# A minibinder against ribosome-binding factor A

The target is ribosome-binding factor A from a Saprospiraceae bacterium.

Target sequence: MESIRQKQVAELIRRQFSMVLTAEGQYIYGNEGLVTVTDVKMSPDLGLAKIYLSVFNFLNKQEIILLMEGSSSKLKQALYSKIGKQLRIMPDLRYYLDDSLDEAQKMDQLFKKLHDEKQFGEE

Starting binder: SRRMRRQLLRAARYFFRLARRARRRGSKYLFKLYFKIFKNFFRHWKDVLEYDGGDMGEDERDIYDEIQDYPIEDLEDLYDLLQ

Co-folded model of the target and the binder:
Amino acid sequence: MESIRQKQVAELIRRQFSMVLTAEGQYIYGNEGLVTVTDVKMSPDLGLAKIYLSVFNFLNKQEIILLMEGSSSKLKQALYSKIGKQLRIMPDLRYYLDDSLDEAQKMDQLFKKLHDEKQFGEE
Amino acid sequence: SRRMRRQLLRAARYFFRLARRARRRGSKYLFKLYFKIFKNFFRHWKDVLEYDGGDMGEDERDIYDEIQDYPIEDLEDLYDLLQ
Repeated sequence: MESIRQKQVAELIRRQFSMVLTAEGQYIYGNEGLVTVTDVKMSPDLGLAKIYLSVFNFLNKQEIILLMEGSSSKLKQALYSKIGKQLRIMPDLRYYLDDSLDEAQKMDQLFKKLHDEKQFGEE
Repeated sequence: SRRMRRQLLRAARYFFRLARRARRRGSKYLFKLYFKIFKNFFRHWKDVLEYDGGDMGEDERDIYDEIQDYPIEDLEDLYDLLQ
């Protein structure tokens, strides 16, 4: 179970890293799709932030993670400029794909295939 | 920033509509996934809007009203029940 402090720092990072992506993301992965922060998990010592990302409307989602990793020093510096005074230490950042969107789309394709054969509610 | 806000809110509306469709089809799992995705985009849009000063454009207002005109609290209650 996460401590209260871990949850507080995670929410601070989630919100502020979302703003960093809003401001800087286009210079890393362009404007064709969206990258959003779905969750942040802090290590108990607050030295590591696991940042879970939803990647929407890109062909190669893993490439987006690689681009994020390649820019991680710049992204960490941008985050530090927003919240550095609120933290005793600045955590390392690690990025992970949140696969919930892919899972939903796969399931929806199965349902859509069945419905298209019957065309319920089509208009 | 305004362009990004519009993209986020349009994505939120898209997944909101998919969640409603999944609910009508009785797919509890698919509803939970789409509603979670909708909430993520909606939260992100709201955060950017508040950072920008809170003033919606007309196109954002139209989308926001569509979402709010539906009883979103009923959908949140359903989501919580299905946890």

All structures here are computer models, and every effect on binding is predicted from them rather than measured.

## The strand surface

The first round makes the swap Phe41→Asn in the binder's second helix, where the ring lies against the target's strand residues Leu34, Thr36 and Phe56. In this variant, predicted recognition of the target is far poorer than in the starting design, which remains the current lead. No reliable bound arrangement emerges. A small polar amide probably cannot replace the ring as cover for this largely nonpolar surface.

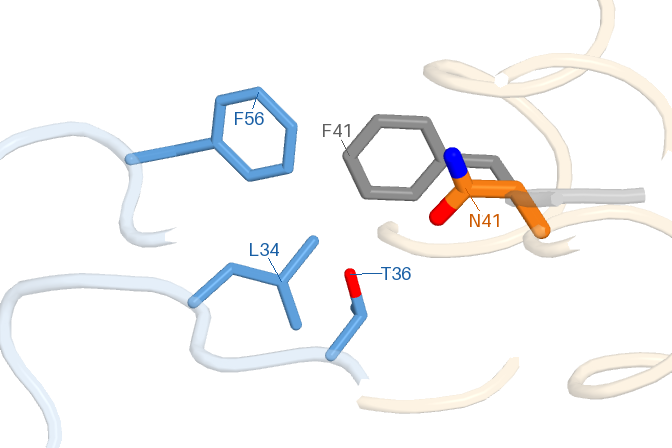
Phe41→Asn, with the old side chain in gray, the new one in orange, and target residues Leu34, Thr36 and Phe56 in blue. Dashes in these pictures mark polar contacts in a single prediction; a bond that most other predictions lack is treated as absent in the text.

## The flank around Met107 and Phe111

Binder Tyr29, in the second helix, hydrogen-bonds to the target's Glu103 and rests against both that residue and Met107. With Tyr29→Leu, modelled recognition is essentially intact, and the current lead stands. Leucine keeps only the Met107 contact, suggesting that the hydrogen bond adds little. Exposed polar groups often have equally good partners in water.

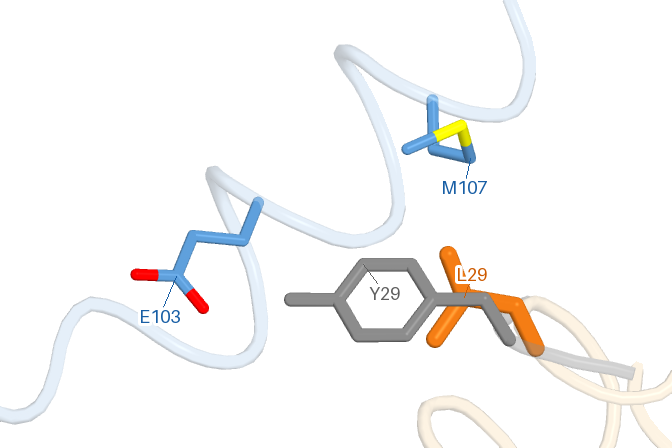
Tyr29→Leu beside target residues Glu103 and Met107.

The next swap, Arg25→Gln, shortens a first-helix side chain that leans on the target's Phe111. Introduced into this binder, it has no appreciable effect on predicted binding and is not kept. Glutamine finds no lasting partner, so the contact with Phe111 appears dispensable.

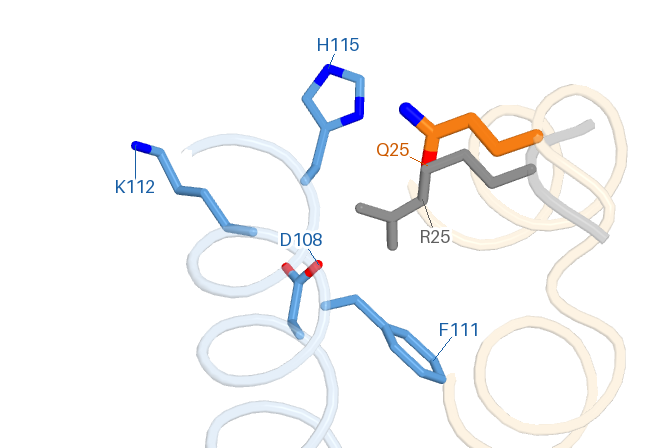
Arg25→Gln near target residues Asp108, Phe111, Lys112 and His115.

## The helix bearing Arg15 and Met19

Asp47→Leu replaces a second-helix carboxylate that forms salt bridges with the target's Arg14 and Arg15. Relative to the current lead, the swap seems to favor complex formation in the model, and the variant takes over as lead. Leucine settles against target Arg15 and Met19, while binder Arg25 and Leu30 lose contacts elsewhere. Arginine has a hydrocarbon stem beneath its charge, and covering that stem together with a methionine plausibly repays more than exposed salt bridges do.

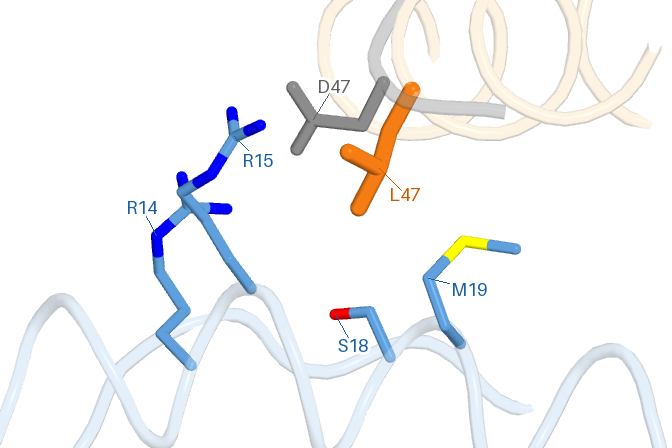
Asp47→Leu facing target residues Arg14, Arg15, Ser18 and Met19.

## Opposite Ala104

In the current lead, Tyr34 of the binder's second helix sits against the target's Ala104. Carrying Tyr34→Val, the binder is predicted to form a much weaker interaction, and the swap is dropped. Valine only grazes Ala104; elsewhere, binder Tyr14 reaches target Phe56 and Gln105, and binder Gln7 leaves target Leu34. These distant changes suggest that the large ring helps set how the binder sits. Valine's branching near the backbone also suits a helix poorly.

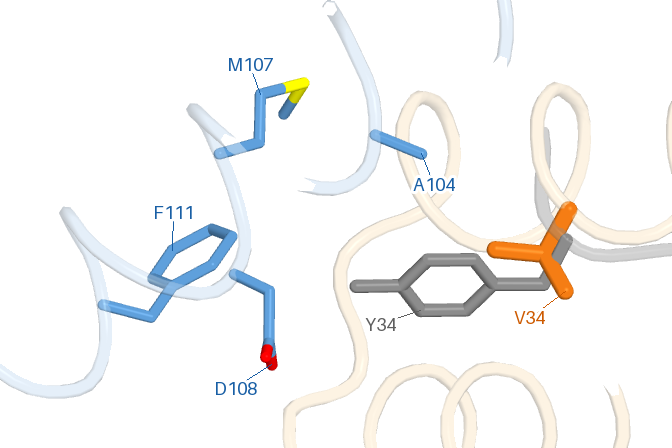
Tyr34→Val near target residues Ala104, Met107, Asp108 and Phe111.

## The margins of the interface

The following round concerns Glu50→Trp, at a second-helix position that only brushes the target's Arg15. Predicted binding worsens, so glutamate stays. Tryptophan does reach target Met19, but binder Phe41 loses touch with target Thr36. The bulky ring may disturb the neighboring fit, and it removes a negative charge from beside an arginine.

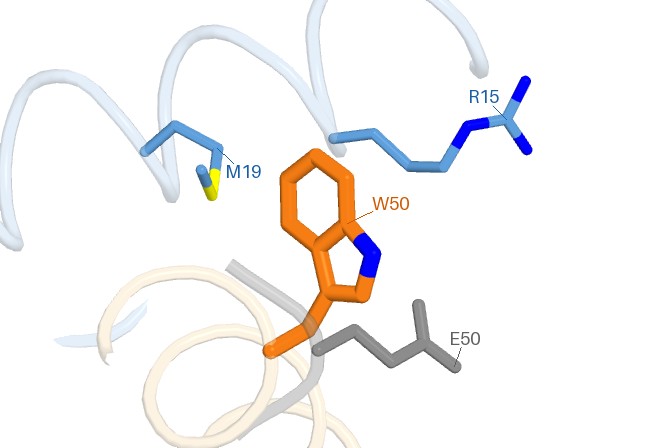
Glu50→Trp beside target residues Arg15 and Met19.

Gln7→Asn trims one carbon from a first-helix residue in contact with the target's Leu34. In this variant, computed recognition is about equal to that of the current lead, which is retained. Asparagine still meets Leu34, and binder Glu50 forms a salt bridge with target Arg15. Either amide seems long enough for this position.

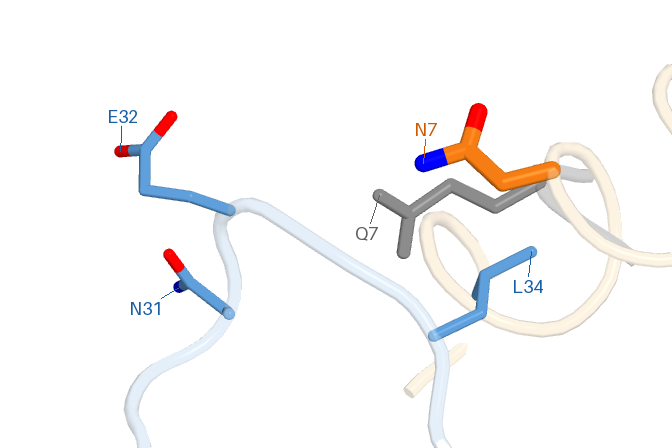
Gln7→Asn near target residues Asn31, Glu32 and Leu34.

## The patches at Met19 and Phe56

Binder Leu47 lies against the target's Arg15 and Met19. With Leu47→Met, predicted recognition is preserved, and leucine stays in the current lead. Methionine keeps both contacts and adds target Ser18, while binder Arg43 loses its hydrogen bond to the backbone of target Thr38. The site apparently cares more about nonpolar character than exact shape.

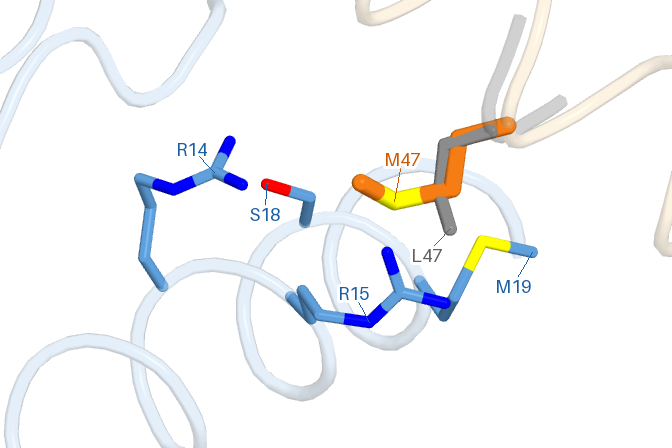
Leu47→Met facing target residues Arg14, Arg15, Ser18 and Met19.

Ala11→Leu enlarges a first-helix side chain that scarcely reaches the target's Phe56. Introduced into this binder, it improves predicted binding and joins Leu47 in the current lead. Leucine now rests on the ring, probably filling space that a methyl group left open.

The wider interface adjusts too. Binder Lys36 gains a salt bridge with target Asp98, and binder Tyr51 meets target Thr22 and Ala23. Meanwhile the binder's Met4, Phe15 and Phe41 let go of the target's Thr22, Phe56 and Leu34, respectively, so the gain may not be wholly local.

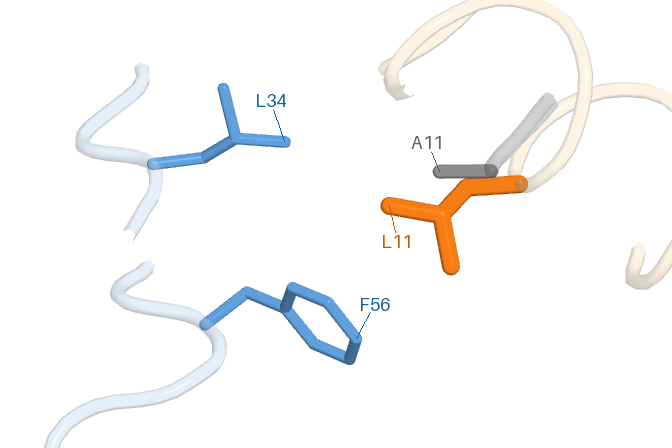
Ala11→Leu beside target residues Leu34 and Phe56.

## Between Ser18 and Thr36

His44, in the binder's second helix, touches the target's helical Ser18 and strand residue Thr36. Relative to the current lead, His44→Tyr seems to disfavor the modelled complex and is set aside. Tyrosine keeps both contacts and adds a hydrogen bond to the Ser18 backbone, but the salt bridge between binder Lys36 and target Asp98 disappears. The larger ring may be hard to accommodate between helix and strand without shifting the binder.

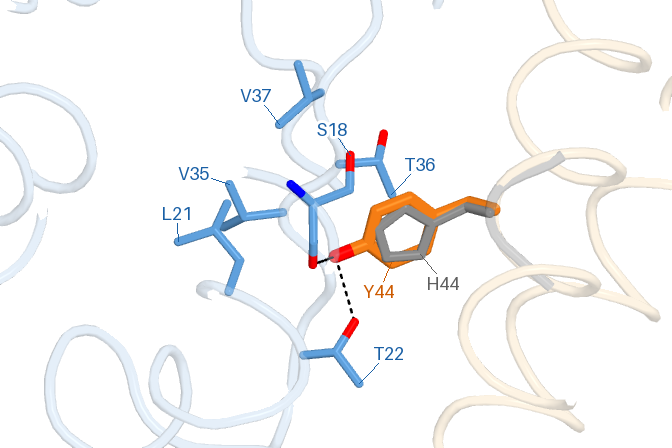
His44→Tyr among target residues Ser18, Thr22, Thr36 and Val37.

## Around Leu101

Phe15→Met exchanges a first-helix ring lying on the target's Leu101 for a flexible chain. Carrying it, the binder forms a predicted interaction that roughly matches that of the current lead, which is unchanged. Methionine makes only glancing contact with Leu101, while binder Arg21 pairs with target Asp108. Either the ring contributes little or the salt bridge compensates.

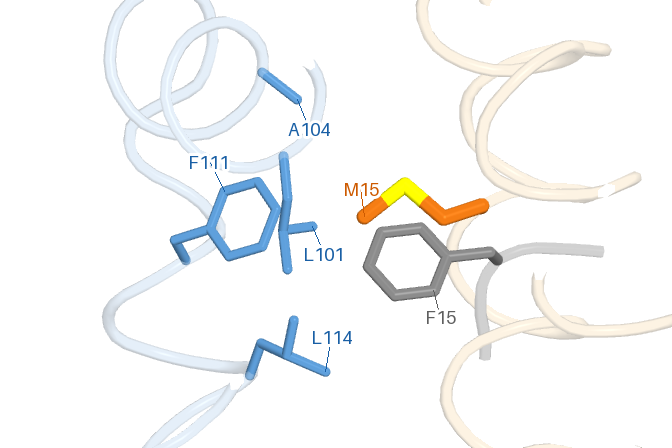
Phe15→Met near target residues Leu101, Ala104 and Phe111.

The neighboring swap, Phe16→Leu, involves a binder residue with no persistent target contact. Predicted binding holds, and the swap is not adopted. Leucine makes no lasting contact either, as expected for a position outside the interface.

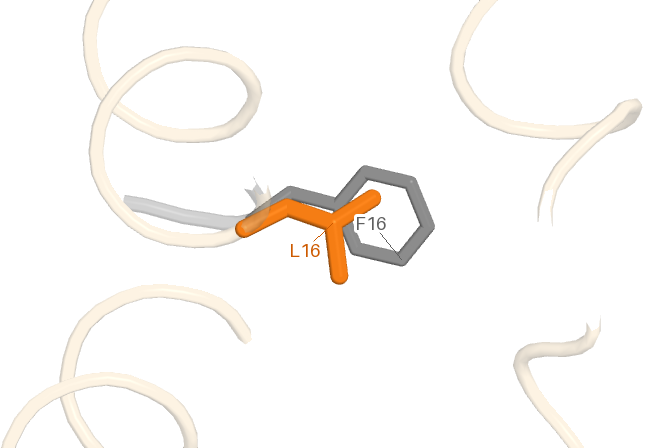
Phe16→Leu, with no target residue close enough to be drawn.

Phe15→His returns to the binder ring that rests on target Leu101. In this variant, modelled recognition is about equal to that of the current lead, so phenylalanine stays. Histidine just skims target Leu101 and Ala104, while binder Tyr14 hydrogen-bonds to target Asp108 and binder Leu30 meets target Phe111. With two dissimilar replacements tolerated, close packing at position 15 looks optional.

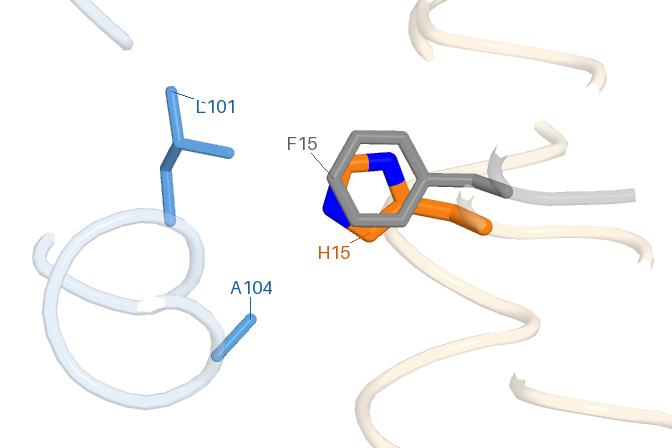
Phe15→His beside target residues Leu101 and Ala104.

## Against Leu34

Leu8, in the binder's first helix, contacts the target's Leu34. With Leu8→Ile, predicted recognition is poorer, and leucine is kept. Isoleucine still touches Leu34, and binder Phe41 regains it, but binder Gln7 loses it and binder His44 parts from target Ser18. The contacts offer no clear explanation, though moving the branch closer to the backbone may subtly alter the fit.

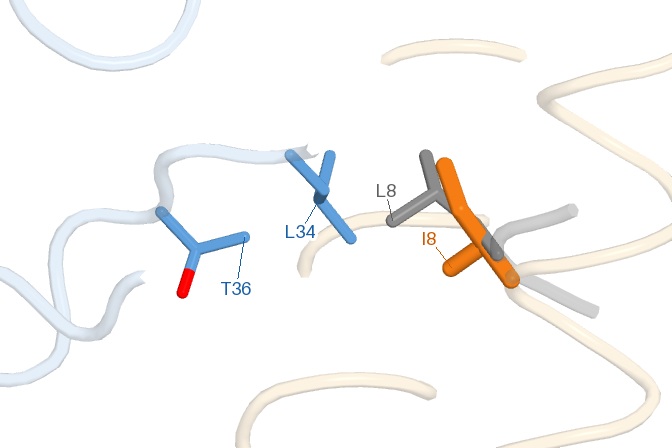
Leu8→Ile beside target residues Leu34 and Thr36.

## Along the helix from Arg15 to Ala23

His44→Gln replaces the binder ring lying between target Ser18 and Thr36. When introduced, it improves computed binding and becomes part of the current lead. Glutamine keeps the Thr36 contact, gives up Ser18 and hydrogen-bonds to target Thr22, a bond that histidine made in the starting design but has since lost. Taken with the tyrosine result, this suggests that a slender, flexible polar chain suits the hydroxyl-lined site better than a ring.

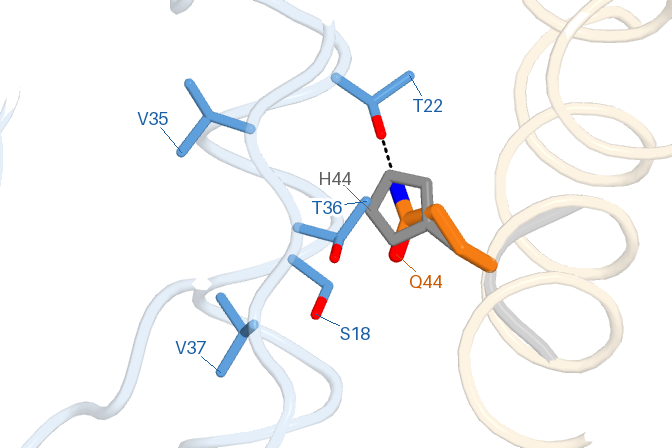
Tyr-free view of His44→Gln among target residues Ser18, Thr22 and Thr36.

Further along the binder's second helix, Tyr51 spans the target's Met19, Thr22 and Ala23. Relative to the current lead, Tyr51→Met seems to favor complex formation in the prediction, and it is carried forward. Methionine retains Met19 and Thr22 but not Ala23. The gain thus comes without a new partner, perhaps because a pliable nonpolar chain conforms to this surface better than a rigid ring.

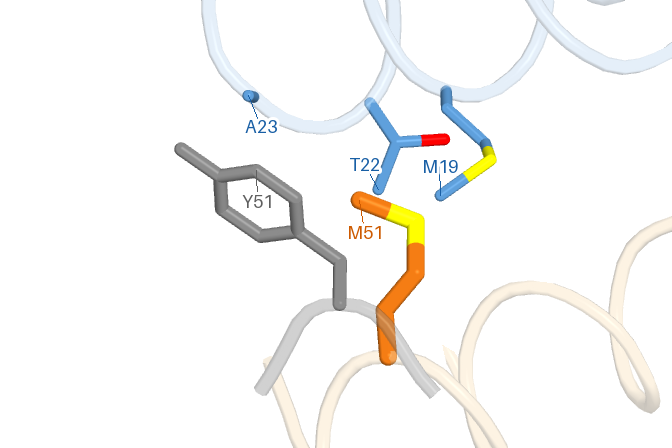
Tyr51→Met facing target residues Met19, Thr22 and Ala23.

Leu47→His alters the binder residue that now covers target Arg15, Ser18 and Met19. Carrying it, the binder is expected to interact far more weakly than the current lead, and the swap is discarded. Histidine keeps Ser18 and Met19 and hydrogen-bonds to the Met19 backbone, but loses Arg15. Both polar residues tried here, aspartate and histidine, fare worse than leucine, whereas methionine matches it, which points to nonpolar cover as the requirement.

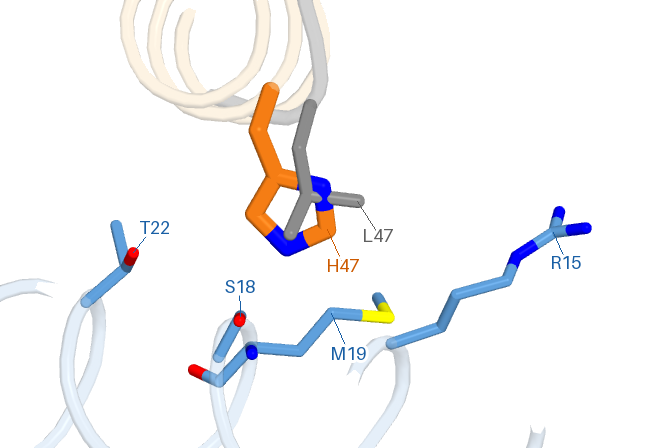
Leu47→His facing target residues Arg15, Ser18, Met19 and Thr22.

## What the target asks of a binder

The best design overall carries Ala11→Leu, His44→Gln, Asp47→Leu and Tyr51→Met. Its predicted binding is far better than that of the starting design, and its interface is modelled with confidence.

Final binder: SRRMRRQLLRLARYFFRLARRARRRGSKYLFKLYFKIFKNFFRQWKLVLEMDGGDMGEDERDIYDEIQDYPIEDLEDLYDLLQ

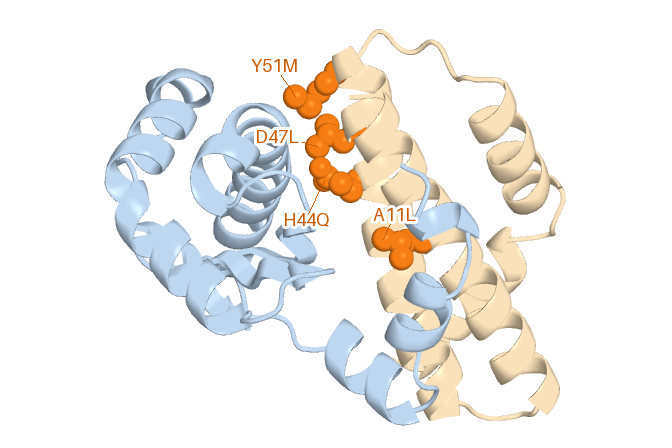
The whole final complex, with the target in pale blue, the binder in pale orange and the side chains that differ from the start as orange spheres.

The predictions favor nonpolar cover on two parts of the target. Its strand residues Leu34 and Phe56 are best met by leucines at binder positions 8 and 11. Its helical patch around Met19 prefers leucine or methionine at binder position 47 and methionine at 51. Between these regions, glutamine at binder position 44 supplies a slim hydrogen-bonding partner for target Thr22.

The models also favor keeping two binder aromatics: Tyr34 against target Ala104, and Phe41, which begins on the strands and ends against target Leu101. Binder positions 7, 15, 16, 25 and 29 tolerate the replacements tried.

The changes to avoid, by these predictions, are shrinking the binder's rings at 34 and 41, placing polar residues at 47, adding bulky rings at 44 or 50, and using isoleucine at 8. An extra hydrogen bond or salt bridge is no guarantee of a gain on this target, where the modelled interface more often seems to reward side chains of the right size and flexibility.